A binder for this site has to satisfy two kinds of chemistry at once. On the PC4 C-terminal domain-containing protein from Nitrobacteraceae, exposed strands carry greasy side chains that favor burial, right beside serines and charged residues that need polar partners if they lose their water.

The target sequence: MTRRHTLDEPLEVDKFWRNRRHDAVVTSLATFEGKNIVSVRTFVMDKKSGKLVPTRKGLSILVLRLPELAKAINKALAKAQELGLLDGEAGE

The starting nanobody: EVKLVESGGGLVQPGGSLRLSCAASGFTSSIDFMGWYRQTPGKQRDLVADIYKDVPLEYGDSVKGRFTISRDNTKNTVYLQMNSLKPEDTAVYYCAAYHVEDPDNPYWGQGTQVTVSS

In silico complex, binder last:
């Protein structure tokens, strides 16, 4: 029994605003040439269409490497909390 | 085999204009990003302009207002209209293309020389 899961269309997983100028950070999954890819990328508003479009600013890696990236990001968050870098934004 | 072919470079006087073209072929899927970069000896390639499908995204600060990127998605051809050329625009101009999901494998053209000299 062989299970292989690929995506026919990109899947948006999360979106948050990078700044008050309507730049968004979009996390998505996609399949490209048989490879499953996770992306974290800046999107900007296209004035003509009114839709968010991707920019070249971002990261795309194999989903097989996603556990390593998640671990690295969690380490950075823990270190930022230890150093107090989040205190000014959270009301400290 | 993926191939990018630039054309339209050459020698021009300051204040002149050139139109660069880049035709992309051999792609099995649609191209997300195309763009123009330039390089002078001893320096890294600098972004001149990029485009997602037919939506222009960013221009280098030194070319803003003088250069216009556009794209014919039906032919996978990107253009750079260069107006009010300055000696500082002298460089090799490269066409680039890549899929947003495969950023480690950008495709580059061979480059076309633009020389602006009085």
């Amino acid at each position: 029994m062989t299970r292989r899961h690929t995506l026919d269309e990109p899947l948006e997983v999360d979106k948050f605003w990078r700044n008050r100028r309507h730049d968004a950070v979009v996390t998505s999954l996609a399949t490209f040439e048989g490879k499953n890819i996770v992306s974290v990328r800046t999107f900007v508003m296209d004035k003509k269409s009114g839709k968010l479009v991707p920019t070249r600013k971002g990261l795309s890696i194999l989903v097989l490497r996603l556990p390593e990236l998640a671990k690295a990001i969690n380490k950075a968050l823990a270190k930022a909390q230890e150093l107090g870098l989040l205190d000014g934004e959270a009301g400290e | 085999e993926v191939k990018l072919v630039e054309s339209g470079g050459g020698l021009v006087q300051p204040g002149g204009s050139l139109r660069l073209s880049c035709a992309a072929s051999g792609f099995t899927s649609s191209i997300d990003f195309m763009g123009w970069y330039r390089q002078t000896p001893g320096k890294q390639r600098d972004l001149v302009a990029d485009i997602y499908k037919d939506v222009p995204l960013e221009y280098g600060d030194s070319v803003k207002g003088r250069f216009t990127i556009s794209r014919d998605n039906t032919k996978n051809t990107v253009y750079l209209q260069m107006n009010s050329l300055k000696p500082e625009d002298t460089a090799v101009y490269y066409c680039a293309a890549y899929h947003v999901e495969d950023p480690d494998n950008p495709y580059w053209g061979q480059g076309t020389q633009v020389t602006v000299s009085s």

Numbering is sequential along each chain, with no antibody scheme. All structures and outcomes here were computed by a predictive model, not measured. Each trial altered the parent, meaning the best design so far.

The first trial made K53R in CDR2, where Lys53 had no steady target contact. It left the nanobody an equally good binder in the prediction. Arginine found no lasting partner either, and the parent was kept.

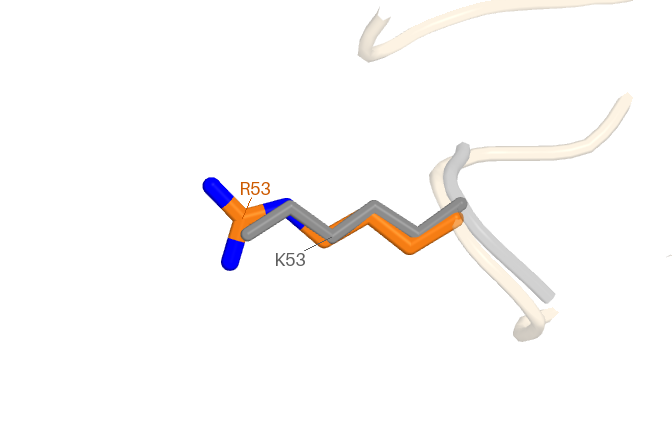
K53R, with the old side chain gray and the new one orange; target residues, blue in other close-ups, are too distant to appear. Here and below, any dashes link polar atoms that lie close in one sampled model; the description keeps to bonds found in a majority of the models.

V55N/D102I replaced Val55 in CDR2, which rested against target Asp46, and Asp102 in CDR3, which touched target Phe32 near the like-charged Glu33. When modeled, the pair appeared to impair binding severely. The nanobody could not be placed reliably, so no contacts explained the loss.

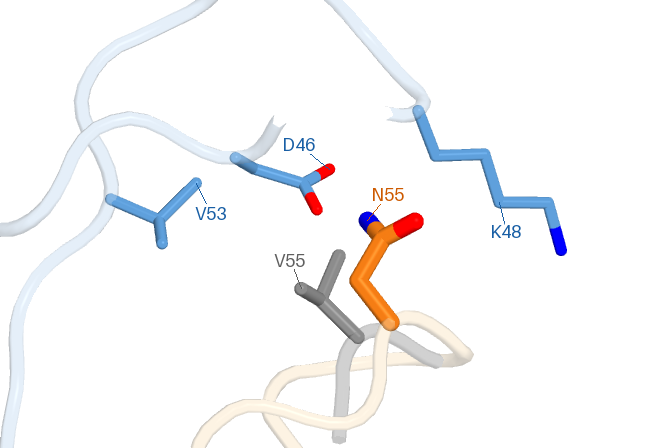
V55N beside target Asp46, Lys48 and Val53.

V55H/D102A changed the same two contacts, and the variant was predicted to bind less strongly than the parent. His55 hydrogen-bonded to target Asp46 and touched Val53, while Ala102 stayed on target Phe32. Adding a hydrogen bond and removing a repulsion were evidently not enough.

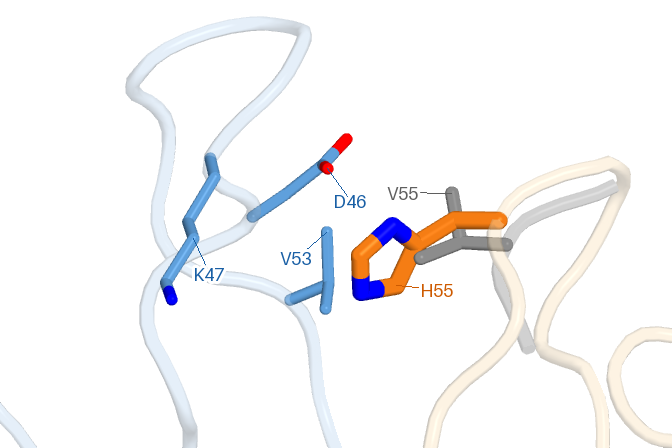
V55H beside target Asp46, Lys47 and Val53.

Next came H99F/E101H in CDR3, where both old residues touched target Phe32 and the glutamate also reached Ala30: predicted binding held steady. Phe99 kept its partner, and His101 met target Ala30 and Ile37 and hydrogen-bonded to Ser39. Target Arg56 gained a salt bridge to binder Asp50 but lost a hydrogen bond to binder Tyr98, so gains and losses may have canceled. The parent stayed.

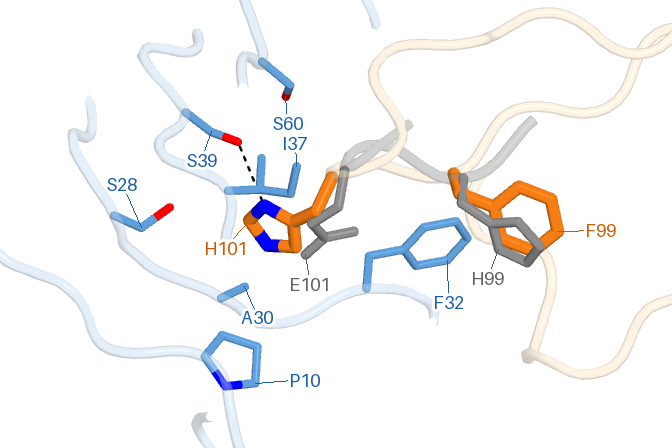
H99F/E101H among target residues including Phe32, Ile37 and Ser39.

V55Y/H99V altered the residues lying against target Asp46 and Phe32. Relative to the parent, it greatly weakened the computed association. No trustworthy arrangement emerged, leaving each substitution's role unclear.

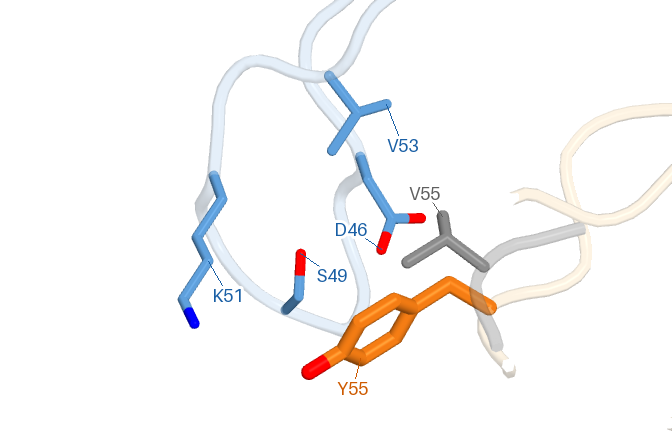
V55Y with target Asp46, Ser49, Lys51 and Val53.

E101N shortened and neutralized the glutamate on target Ala30 and Phe32. The model suggested a binder neither tighter nor looser, and it was not kept. Asn101 touched only target Phe32; removing the charge this way seemed to offer little.

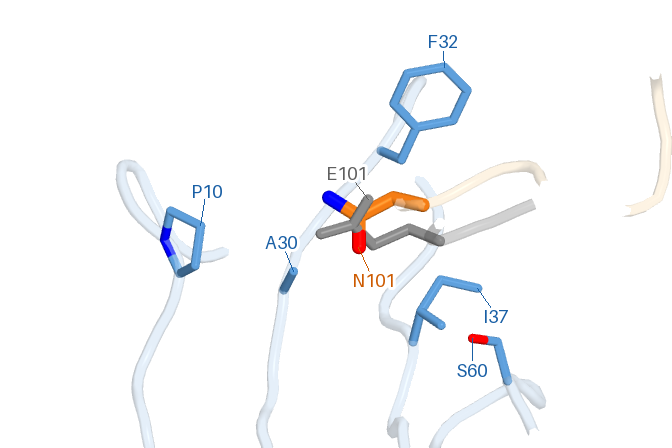
E101N near target Ala30, Phe32 and Ile37.

E101Y/D102N replaced both acidic residues beside target Phe32. It left the nanobody a stronger predicted binder and became the parent. Tyr101 spread across target Pro10, Ala30, Phe32, Ile37 and Ser39 and hydrogen-bonded to Ser28. Asn102 stayed on target Phe32 without a charge to repel Glu33, and binder Asp50 formed a salt bridge with target Arg56. A broad ring with a polar tip plausibly suited this mixed surface, although neither substitution was tested alone.

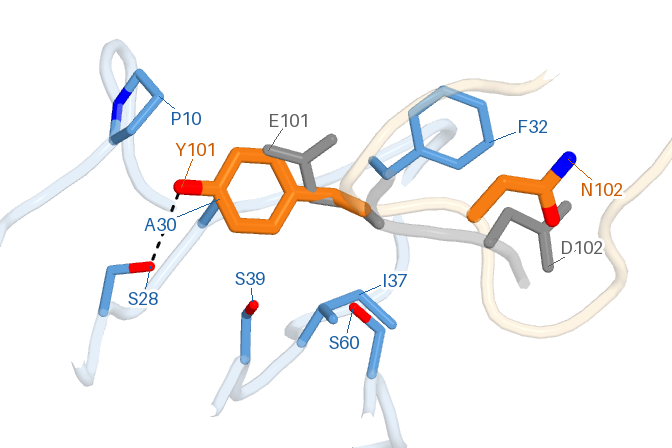
E101Y/D102N with target residues including Pro10, Ser28, Ala30 and Phe32.

Y52K/H99V changed CDR2's Tyr52, which covered target Val53 and Pro54, and His99 on target Phe32. In the model, it appeared to impair binding. Val99 kept its contact, but Lys52 reached only target Val53, and binder Phe33 also let go of target Pro54. Aromatic rings stack well on proline, so uncovering it may have contributed.

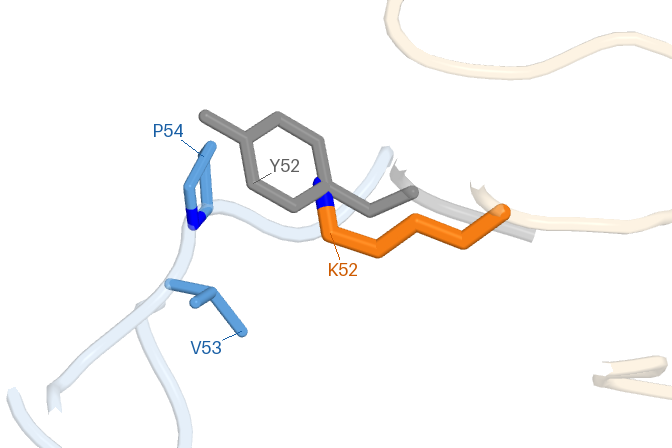
Y52K beside target Val53 and Pro54.

F33Y added a hydroxyl to the CDR1 ring lying along target Pro54, Thr55 and Arg56. This variant was predicted to bind less strongly than the parent. Of those partners Tyr33 retained only Arg56, and binder Asp50 no longer packed against that arginine. There was probably little room for the extra polar group.

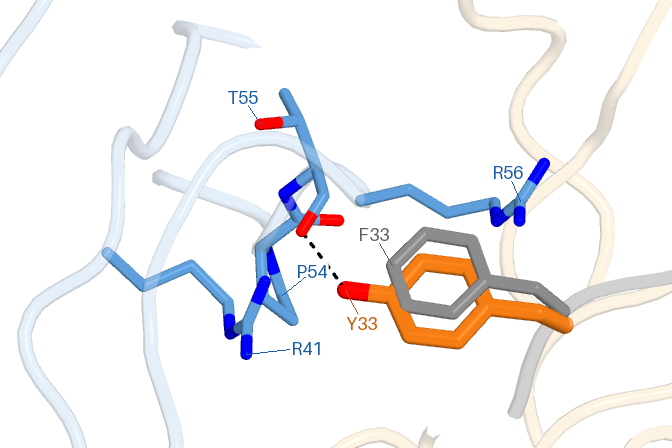
F33Y with target Arg41, Pro54, Thr55 and Arg56.

D50Q/Y107K replaced CDR2's salt-bridge partner for target Arg56 and a CDR3 tyrosine with no steady contact: computed binding deteriorated. Gln50 still touched the arginine but could not pair with its charge, and binder Val100 lost a backbone hydrogen bond to target Arg41. Either loss could have mattered, as could Lys107, though it made no lasting contact.

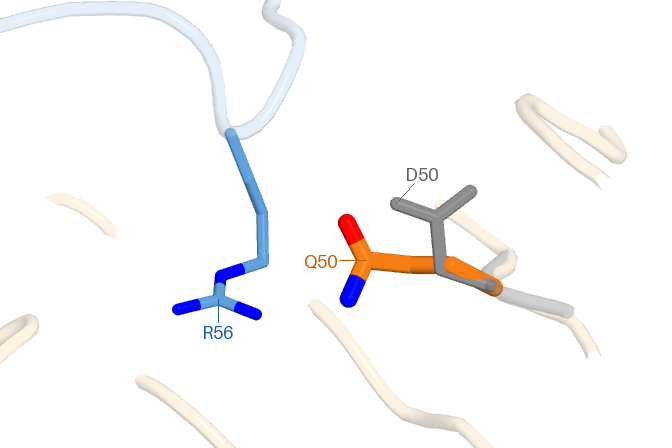
D50Q beside target Arg56.

N105D added a negative charge at a CDR3 position with no regular target partner. It strengthened the predicted association and was carried forward. Asp105 made no steady contact either, and binder Asp50 lost its salt bridge, so the contacts did not explain the gain. Longer-range attraction to the site's basic residues was one possibility.

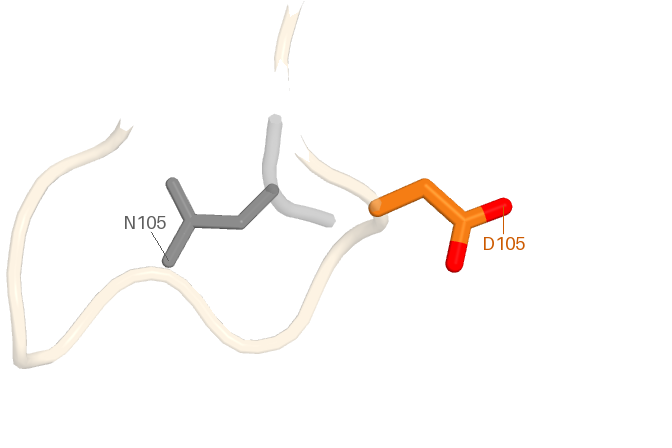
N105D, with no target residue near enough to draw.

In CDR3, Y98Q/D104E replaced a tyrosine that leaned on and hydrogen-bonded to target Arg56, and an aspartate that grazed target Lys35. The result was likely a tighter binder, by the prediction, and became the parent. Gln98 and Glu104 only brushed those respective partners, while binder Tyr101 lost its links to target Ser28 and Ile37. Again, the contacts offered no clear reason.

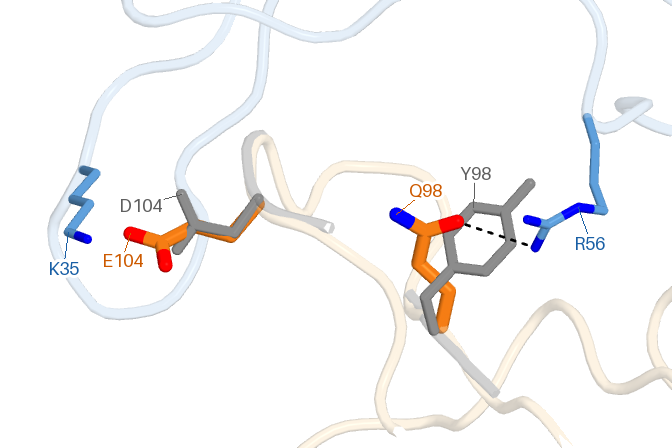
Y98Q/D104E with target Lys35 and Arg56.

L57F/Y101K changed CDR2's Leu57, on target Thr55, and the tyrosine covering target Pro10, Ala30 and Ser39. It left a far weaker predicted binder with no dependable placement. Trading a ring for a flexible charge on a largely nonpolar patch was a plausible cause, but Phe57 could not be excluded.

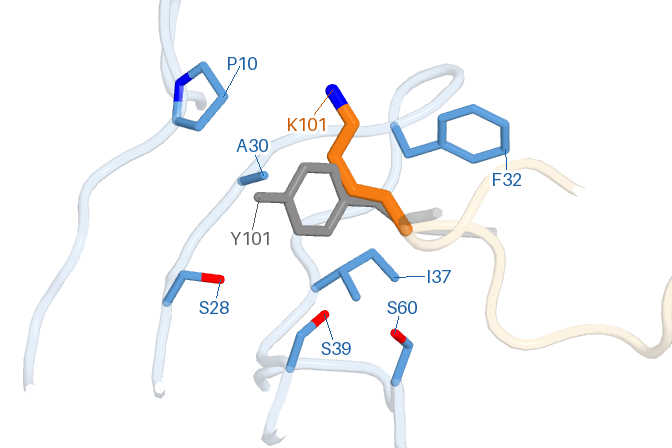
Y101K among target residues including Pro10, Ala30 and Ser39.

D50W/V100Y enlarged Asp50, against target Arg56, and CDR3's Val100, which touched target Arg41 and Pro54 and made backbone hydrogen bonds to Arg41 and Ser60. Modeled together, they appeared to impair binding badly. Tyr100 reached target Phe43 but lost the Ser60 bond. Trp50 stayed on target Arg56, which parted from binder Phe33 and Tyr37 and paired with binder Glu58. The added bulk may have disturbed a close fit.

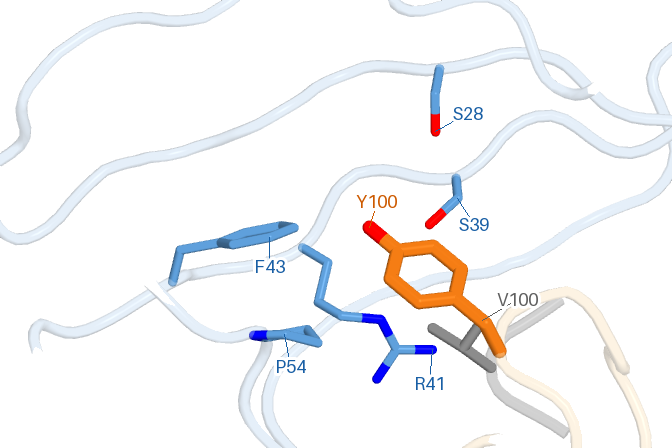
V100Y near target Arg41, Phe43 and Pro54.

S29L/D50S altered CDR1's Ser29, on target Phe32, and again the aspartate on target Arg56. The variant was expected to bind less strongly than the parent. Leu29 kept the same partner, while Ser50 scarcely reached the arginine, perhaps being too short. Binder Tyr101 regained target Ser28 and Ile37 without rescuing the design.

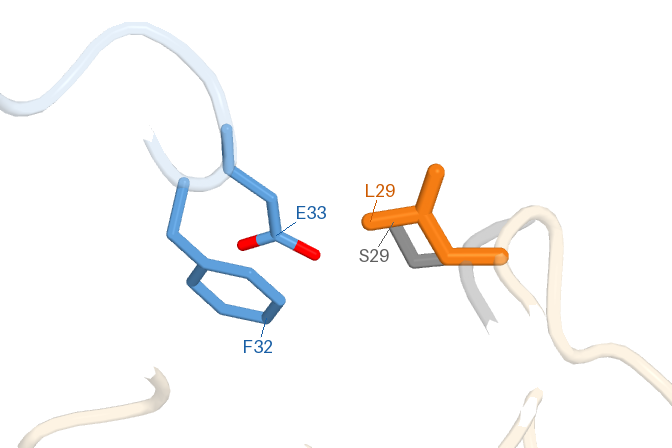
S29L beside target Phe32 and Glu33.

H99L/N102I made two polar neighbors of target Phe32 aliphatic: predicted binding deteriorated sharply. Both new residues still touched that ring, so the contacts left the drop unexplained. The polar side chains may have helped CDR3 hold its shape or stay solvated.

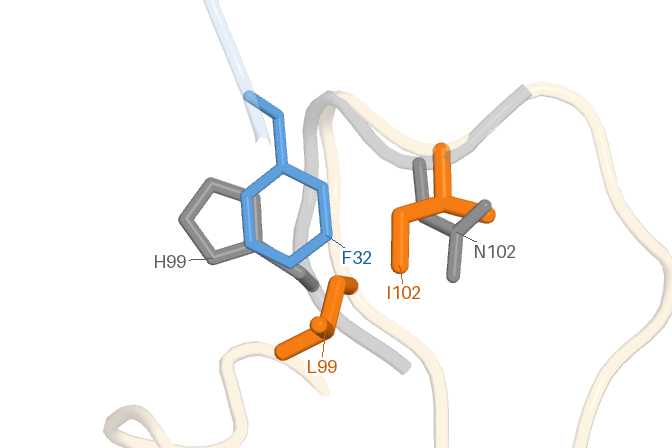
H99L/N102I around target Phe32.

V55Y/H99V was then tried on the current parent, again replacing contacts with target Asp46 and Phe32. It greatly weakened the modeled association. This time the complex could be placed, and both substitutions kept their partners, suggesting that touching the same residue did not guarantee the same fit.

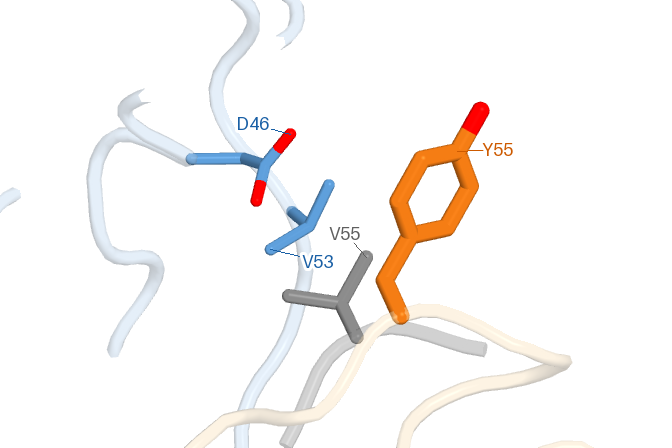
V55Y beside target Asp46 and Val53.

The best design overall carried Y98Q/E101Y/D102N/D104E/N105D, all in CDR3. It was predicted to bind far better than the start, with a confidently modeled interface.

The final sequence: EVKLVESGGGLVQPGGSLRLSCAASGFTSSIDFMGWYRQTPGKQRDLVADIYKDVPLEYGDSVKGRFTISRDNTKNTVYLQMNSLKPEDTAVYYCAAQHVYNPEDPYWGQGTQVTVSS

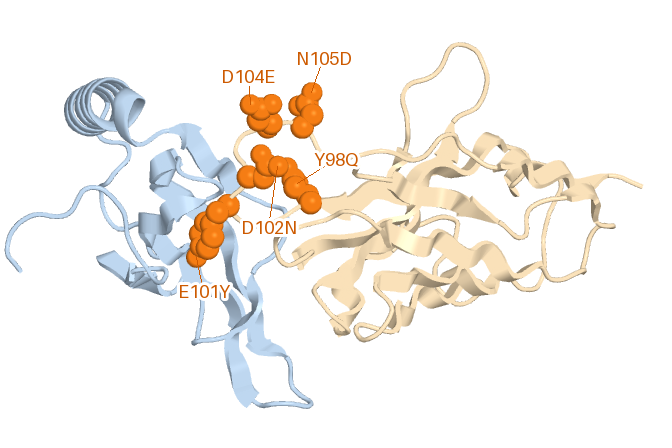
The final complex, with the target pale blue, the binder pale orange and the changed side chains as orange spheres.

For this target, the predictions favored a CDR3 that laid Tyr101 across target Pro10, Ala30 and Ser39, with His99 and neutral, polar Asn102 against target Phe32 and Pro103 on target Ile37. Compact Val100 supplied backbone hydrogen bonds to target Arg41 and Ser60. Acidic Asp105 and the Gln98/Glu104 pair were also favored, despite little direct contact.

Along the target's stretch from Val53 to Arg56, the predictions favored keeping the binder's aromatic Phe33, Tyr37 and Tyr52, together with Asp50 and Leu57, and small, nonpolar Val55 beside target Asp46. They argued directly against a hydroxyl on binder Phe33. On the less certain evidence of paired substitutions, the binder changes to avoid were lysine at 52 or 101, bulky rings at 50 and 100, aliphatic residues at 99 and 102, and replacing Val55.